A phenylalanine in a loop of the target met both of the binder's interface helices. That target was the ppGpp-regulated growth inhibitor from Listeria, or possibly one domain of it, and the binder was an 86-residue minibinder. Every structure and binding outcome described here was predicted by computation, and none was measured.

Target sequence: MTSGNTELLRSGQIIMLNLSPTSGHRTCLVLSDQIPNSNMVSVAAITSTIRRFPLHIDLPEGLITSGQVLLEQNRMVDANARGFKIIEEVPLGVMDEAKDLLSILFDI

Starting binder: DPVEFPEDSPEYYEQIERQLENAAGFLIDAEARGEPLSDRELRALARLAEAFAEMKPHFPPDETSRERIAVMEEALAIFRRRLAAQ

This is the structural model for those sequences.
């Protein structure tokens, strides 16, 4: 558990992200490396509720976090302003799958 | 700003519609330039085609969505031809 936000977020990290007062906290997958002169980072929420949809990515067994990454719900957020805690890093296969879809979805 | 939209919200469907249109544009542009697609790109496009089929009934019946759907249908025809050539 990180006591402060002293490092830049990296793609592949699962974080607990503070939301609005009405939403509380949200577990998210970090999709992009945080740019040093910007607090903005791309994330996608993770849900423990399984709903089959082609843009959902199943998390593998063995992680602290279980469920699906909601890739169609990707967002740019200011994680430092919201506050976050780093939980773990996903295997490269999860990020490879996410990046394959994101590269086409964002035409990059 | 919310991290996610409620499912069944207009914003949820609008963001998926835009995402699928962007993916369609990628494929249409690649076809126009005669560019090959990697196996990874083809597998990703297959998932996007499946998403389009599932989401299409939920898109609003307005002119903007009809135009976007037409672009997505063009891309789907290209994708199917590329798969048949495998």
């Amino acid at each position: 558990m990180t006591s402060g936000n002293t490092e830049l977020l990296r793609s592949g990290q699962i974080i607990m992200l503070n939301l609005s007062p009405t939403s509380g906290h949200r577990t998210c997958l970090v999709l992009s490396d945080q740019i040093p002169n910007s607090n903005m980072v791309s994330v996608a929420a993770i849900t423990s509720t399984i709903r089959r949809f082609p843009l959902h990515i199943d998390l593998p067994e063995g992680l602290i976090t279980s469920g699906q990454v909601l890739l169609e719900q990707n967002r740019m957020v200011d994680a430092n302003a919201r506050g976050f805690k780093i939980i773990e890093e996903v295997p490269l296969g999860v990020m490879d799958e996410a990046k394959d879809l994101l590269s086409i979805l964002f035409d990059i | 700003d919310p991290v996610e939209f409620p499912e069944d919200s207009p914003e949820y469907y609008e963001q998926i519609e835009r995402q699928l249109e962007n993916a369609a544009g990628f494929l249409i542009d690649a076809e126009a330039r005669g560019e090959p697609l990697s196996d990874r790109e083809l597998r990703a496009l297959a998932r996007l085609a499946e998403a389009f089929a599932e989401m299409k009934p939920h898109f609003p019946p307005d002119e903007t969505s009809r135009e976007r759907i037409a672009v997505m249908e063009e891309a789907l025809a290209i994708f199917r031809r590329r798969l048949a050539a495998q």

At the start, the binder's N-terminal loop ran past target Leu19, Arg26, Gln73 and Arg75. Helix 1 lay against target Phe53 and Glu72 and reached Ile104. Helix 2 covered target Phe53 and Pro54, along with the helical surface from Glu97 to Leu105.

## Trial 1: Phe5→Leu

Computed scoring placed Phe5→Leu above the starting design. In the binder's N-terminal loop, phenylalanine had rested on target Arg75 and made a backbone hydrogen bond to Gln73. Leucine kept only that bond. Elsewhere, binder Gln19 gained contact with target Phe106, while binder Pro2 and Gln15 lost hydrogen bonds to Arg75 and Gln73, respectively. These changes, mostly losses, did not readily explain the improvement. Leu5 was carried forward in the running best.

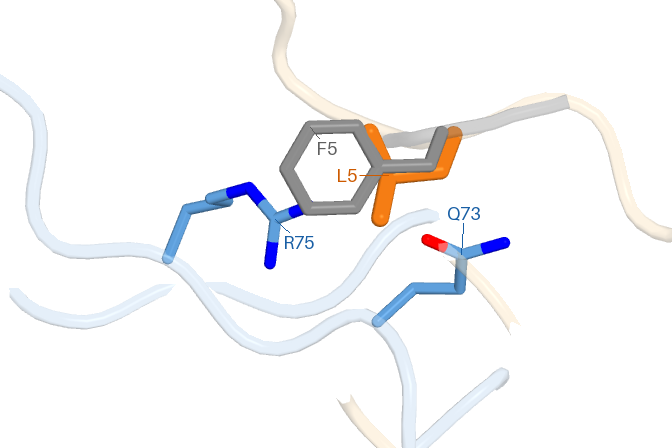
Phe5→Leu beside target Gln73 and Arg75, with the old side chain in gray, the new one in orange and target residues in blue. Throughout, dashed lines are the polar contacts of just the one model drawn; a bond that most other predictions lack is treated as absent in the text.

## Trial 2: Gln19→Trp

Once Gln19→Trp was introduced in helix 1, the predicted interaction weakened sharply. Glutamine had touched target Glu72 and Phe106 and hydrogen-bonded to the Glu72 backbone. Tryptophan kept the packing and reached Asn74, but lost the bond. Binder Tyr12 also lost its bond to target Arg51, and binder Ala51 left Phe53, suggesting that the bulky ring unsettled the surrounding interface. Gln19 stayed.

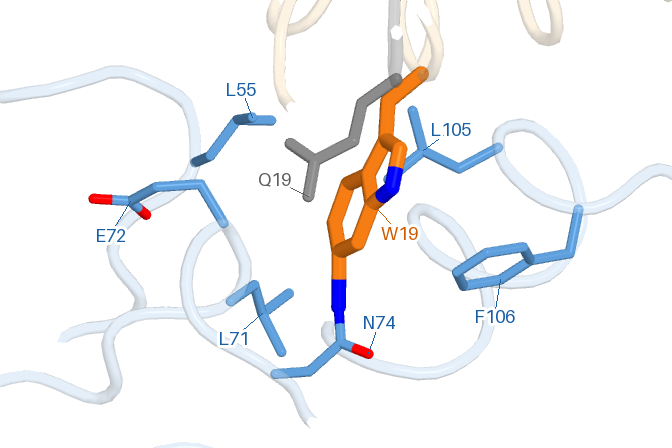
Gln19→Trp among target residues including Glu72, Asn74 and Phe106.

## Trial 3: Val3→Phe

Versus the running best, the Val3→Phe variant was predicted to be the stronger binder. From the N-terminal loop, valine had reached only target Leu19. Phenylalanine contacted Leu17, Leu19, Arg26, Cys28, Val43, Arg75 and Val77. The backbones of binder Phe3 and Pro2 both bonded to Arg75, although binder Asp1 lost its bond to target Arg82. The ring probably filled a largely hydrophobic pocket on the target's strands that valine was too small to occupy. Phe3 joined Leu5 in the running best.

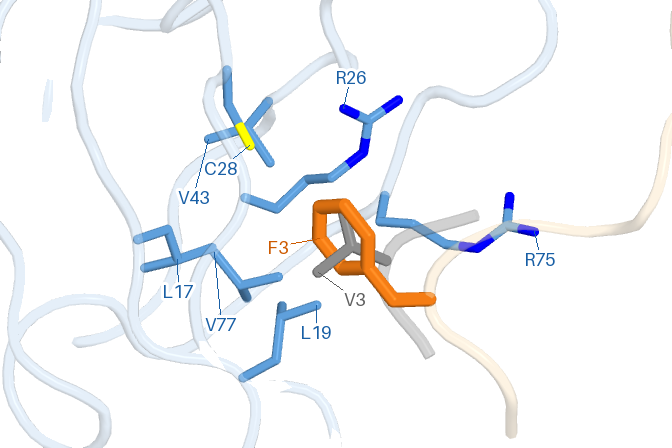
Val3→Phe with target Leu17, Leu19, Arg26, Cys28, Val43, Arg75 and Val77.

## Trial 4: Glu41→His

Scoring of the modelled Glu41→His variant put it below the running best. In helix 2, glutamate had only grazed target Ile104, whereas histidine settled against it. Binder Ala44 and Ala51 gained contacts with target Leu101 and Leu55, but binder Gln19 parted from Phe106. The contacts offered no clear cause for the decline, and Glu41 was retained.

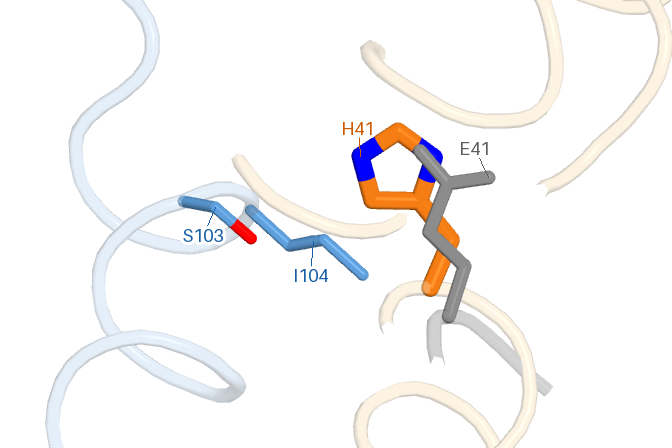
Glu41→His near target Ser103 and Ile104.

## Trial 5: Ala30→Lys

With Ala30→Lys in place, the predicted interaction remained essentially unaltered. Neither residue made a lasting contact with the target from this helix 1 position, so the added length and charge probably lay outside the interface. The mutation was not carried forward.

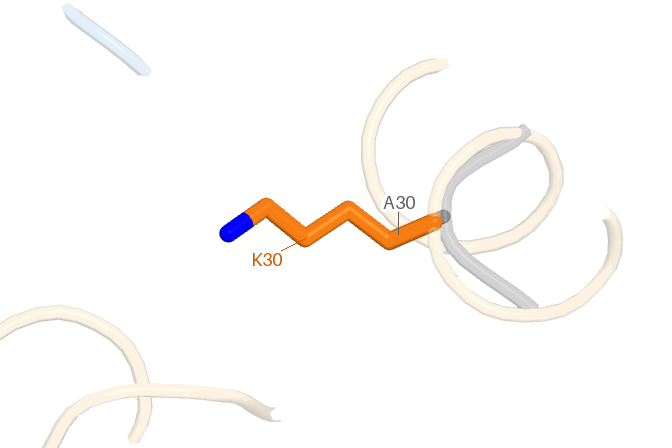
Ala30→Lys, with no target residue close enough to be drawn.

## Trial 6: Arg47→Asn

Compared with the running best, Arg47→Asn was expected to bind more weakly. From helix 2, arginine had formed a salt bridge with target Glu97, lain against Leu101 and hydrogen-bonded to the backbones of Pro54 and His56. Short, neutral asparagine merely brushed Pro54 and Leu101. New contacts elsewhere, including a salt bridge from binder Glu54 to target Arg51, apparently could not replace arginine's reach and charge. Arg47 stayed.

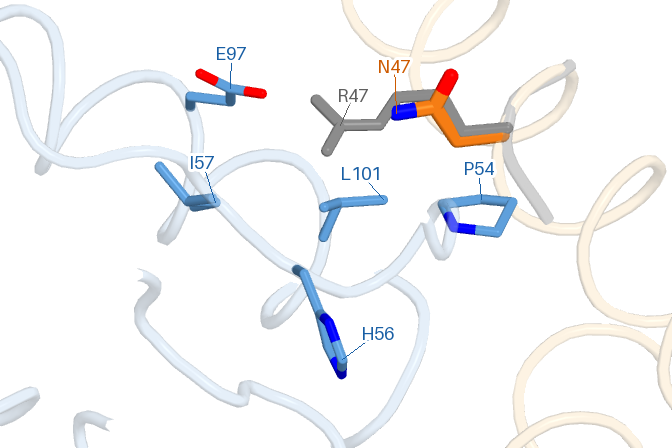
Arg47→Asn with target Pro54, His56, Ile57, Glu97 and Leu101.

## Trial 7: Ile16→Leu

The computed ranking placed Ile16→Leu beneath the running best. Both isomers contacted target Phe53 and Glu72 from helix 1, so the contacts did not explain the difference. Isoleucine branches closer to the backbone and may have fitted the space more closely. It was kept.

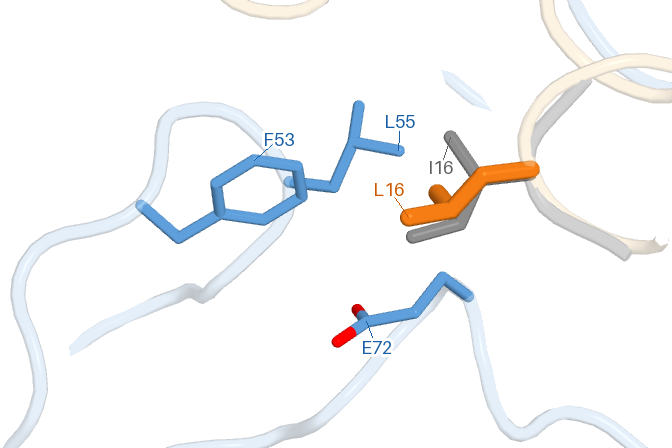
Ile16→Leu beside target Phe53, Leu55 and Glu72.

## Trial 8: Ala44→Lys

After Ala44→Lys was introduced, predicted binding became much weaker. Alanine in helix 2 had sat against target Asp100, and the lysine variant could not be placed on the target with confidence. Although lysine can pair with aspartate, there was probably too little room for it where the two helices met. Ala44 remained.

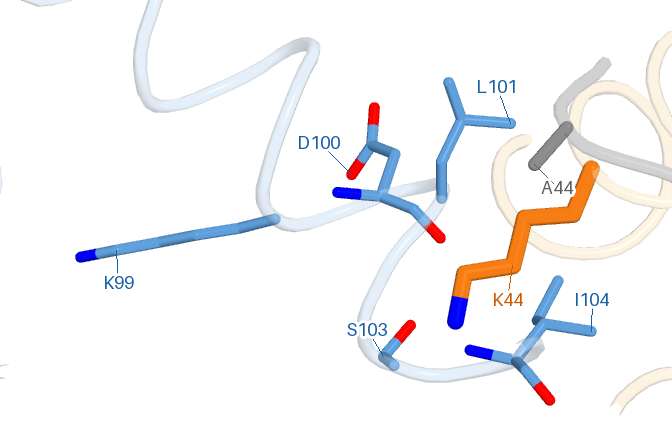
Ala44→Lys laid onto the earlier design's pose, near target Asp100, Leu101 and Ile104.

## Trial 9: Phe3→Tyr

Against the running best, the Phe3→Tyr variant was predicted to be a far weaker binder. Tyrosine kept the loop's contacts with target Leu19, Val43 and Arg75, touched Ala45 and hydrogen-bonded to its backbone. However, it lost Leu17, Arg26, Cys28 and Val77, and binder Pro2 lost its bond to Arg75. Accommodating the hydroxyl probably shifted the ring within the pocket, at a cost that the new bond did not repay. Phe3 stayed.

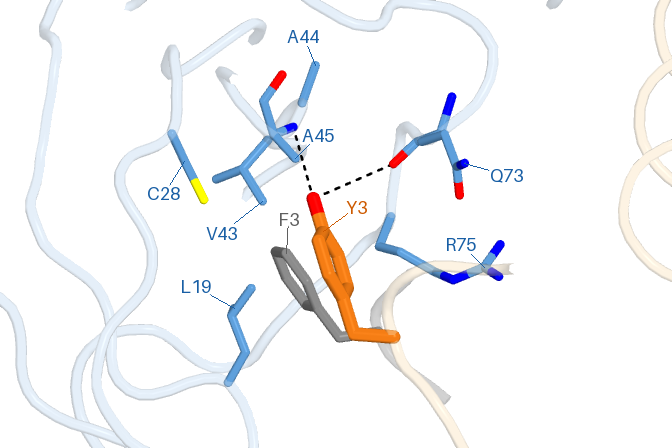
Phe3→Tyr among target residues including Leu19, Cys28, Val43, Ala45 and Arg75.

## Trial 10: Glu54→Arg

Computed scoring left Glu54→Arg about level with the running best. Glutamate in helix 2 had leaned on target Phe53, while arginine instead hydrogen-bonded to the Arg52 backbone. Target Arg51 exchanged its hydrogen bond with binder Tyr12 for a salt bridge with binder Asp8. Gains and losses may have cancelled, and the charge reversal was not adopted.

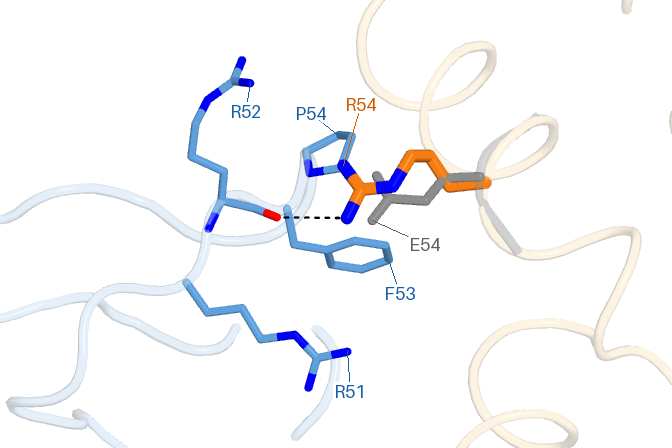
Glu54→Arg beside target Arg51, Arg52, Phe53 and Pro54.

## Trial 11: Ala51→Asp

Once Ala51→Asp was made, the modelled interaction weakened greatly. Alanine's methyl group on helix 2 had nestled against target Phe53 and Pro54, but no reliable binding arrangement emerged with aspartate. A larger, charged side chain would probably have crowded this nonpolar patch and shed water without finding a partner. Ala51 was retained.

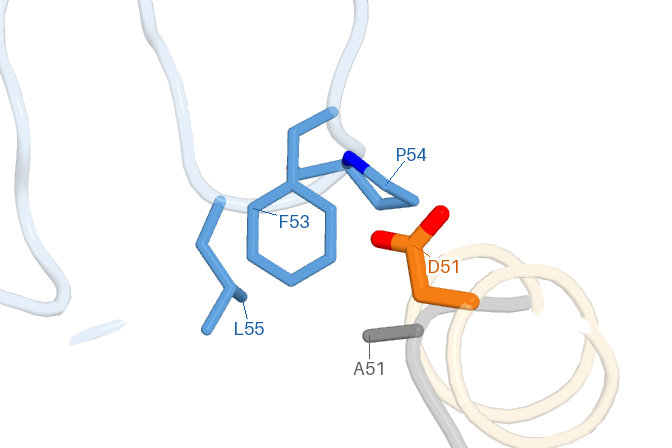
Ala51→Asp laid onto the earlier design's pose, with target Phe53, Pro54 and Leu55.

## Trial 12: Phe3→Thr

Relative to the running best, Phe3→Thr was expected to be the weaker binder. Threonine gave up the ring's extensive packing and only skimmed target Arg75, although neighbouring binder Glu4 gained contact with Ala45. Like valine, it was probably too short to fill the pocket from the loop, and it was also more polar. Phe3 was kept.

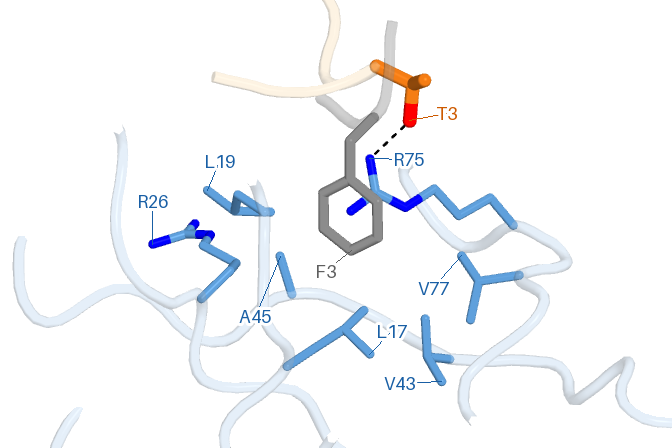
Phe3→Thr among target residues including Leu17, Leu19, Val43, Arg75 and Val77.

## Trial 13: Phe26→Val

The prediction for Phe26→Val ranked it below the running best. Phenylalanine in helix 1 had lain on target Ile104, whereas valine touched Asp107. Binder Gln19 lost target Phe106, while binder Ala51 gained Leu55. Trading a hydrophobic partner for a charged one probably made a poorer match for a nonpolar side chain. Phe26 stayed.

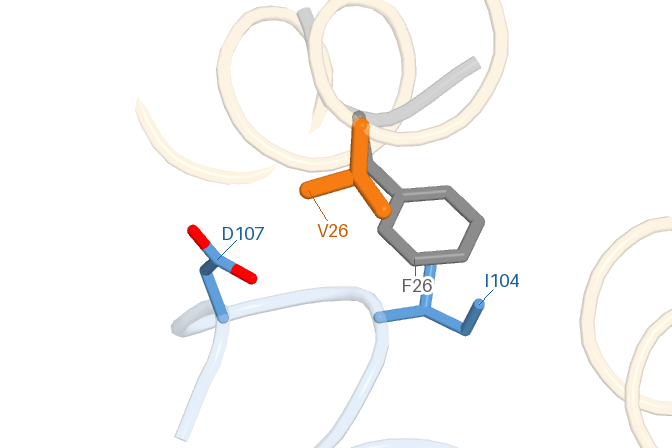
Phe26→Val near target Ile104 and Asp107.

## Trial 14: Glu4→Asp

When Glu4→Asp was introduced in the N-terminal loop, the predicted interaction weakened. Aspartate preserved glutamate's salt bridge to target Arg26 and its contact with Gln73. Both it and binder Phe3 also reached target Ala45, and binder Ala44 reached Leu101. No lost contact accounted for the result, though the shorter side chain may have worsened the bridge's geometry. Glu4 remained.

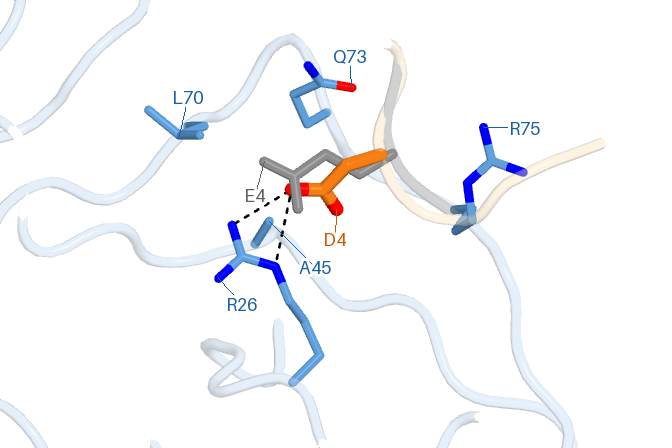
Glu4→Asp with target Arg26, Ala45, Leu70, Gln73 and Arg75.

## Trial 15: Gln15→Ser

Versus the running best, Gln15→Ser was predicted to bind about equally well. Glutamine in helix 1 had hydrogen-bonded to the backbone of target Glu72, a residue that serine scarcely reached. Among other shifts, binder Gln19 traded packing against Glu72 for a bond to Asn74, and target Arg51 again switched from binder Tyr12 to Asp8. This polar network seemed able to compensate by rearranging. The running best kept Gln15.

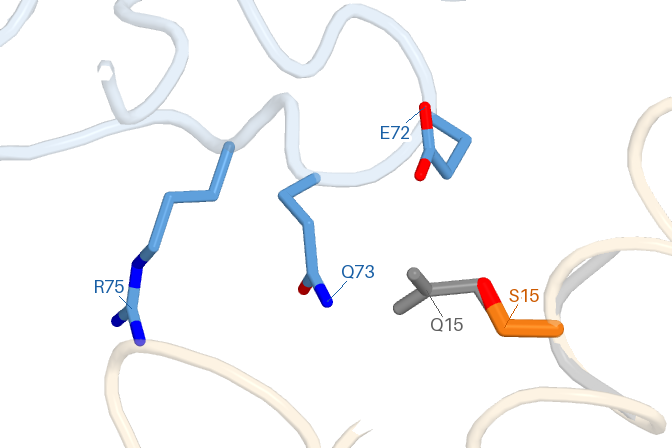
Gln15→Ser beside target Glu72, Gln73 and Arg75.

## Trial 16: Phe26→Leu

Computed scoring put Phe26→Leu below the running best. Like valine at this helix 1 position, leucine touched target Asp107 in place of Ile104, while binder Gln19 lost Phe106 and binder Ala51 gained Leu55. Binder Leu45 and Leu48 also lost contact with target Ile104 and Leu101, respectively. Hydrophobicity alone seemed insufficient without the ring's size or shape, and Phe26 was retained.

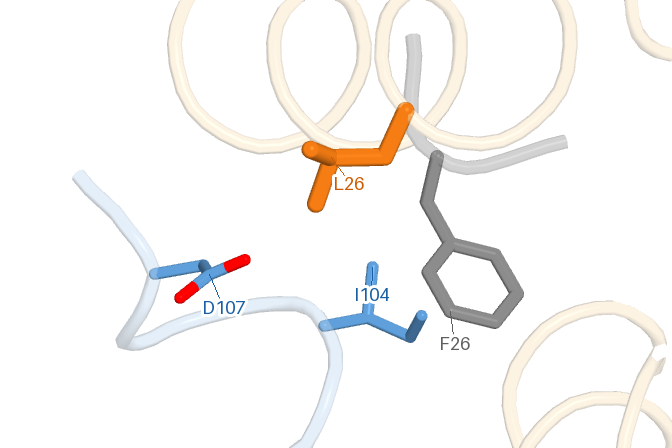
Phe26→Leu near target Ile104 and Asp107.

## The final design

The best design overall carried Phe5→Leu and Val3→Phe. It was predicted to bind far better than the starting design, and its interface was modelled with confidence.

Final binder: DPFELPEDSPEYYEQIERQLENAAGFLIDAEARGEPLSDRELRALARLAEAFAEMKPHFPPDETSRERIAVMEEALAIFRRRLAAQ

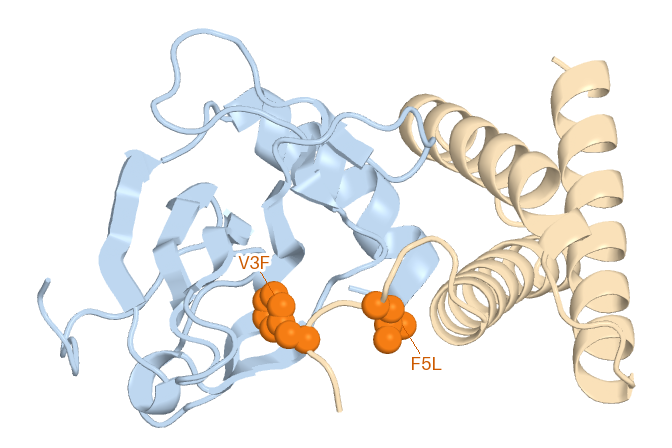
The whole final complex, with the target in pale blue, the binder in pale orange and the changed side chains, Phe3 and Leu5, as orange spheres.

## What the target wanted

In the binder's N-terminal loop, the predictions favored phenylalanine at position 3, in the pocket around target Leu17, Leu19, Cys28, Val43 and Val77. Smaller residues fared worse, and tyrosine much worse. They also preferred glutamate to aspartate at position 4, opposite target Arg26, and leucine to phenylalanine at position 5, in both cases for uncertain reasons.

In helix 1, they favored Ile16 against target Phe53, Gln19 bonded to the Glu72 backbone, and aromatic Phe26 on Ile104. In helix 2, they favored long, positive Arg47 beside target Glu97, glutamate over histidine at position 41, and small alanines at positions 44 and 51. Binder Tyr12, Arg40, Leu45, Leu48 and Met55 also lined the interface but were never varied, while positions 15, 30 and 54 each tolerated the one substitution tried.

The predictions argued against larger, charged residues at the two close-fitting alanines, a bulky ring at position 19, and shorter side chains at positions 3, 4, 26 and 47. Extra contacts alone did not ensure better predicted binding, which seemed to depend on each side chain matching the shape and polarity of its site.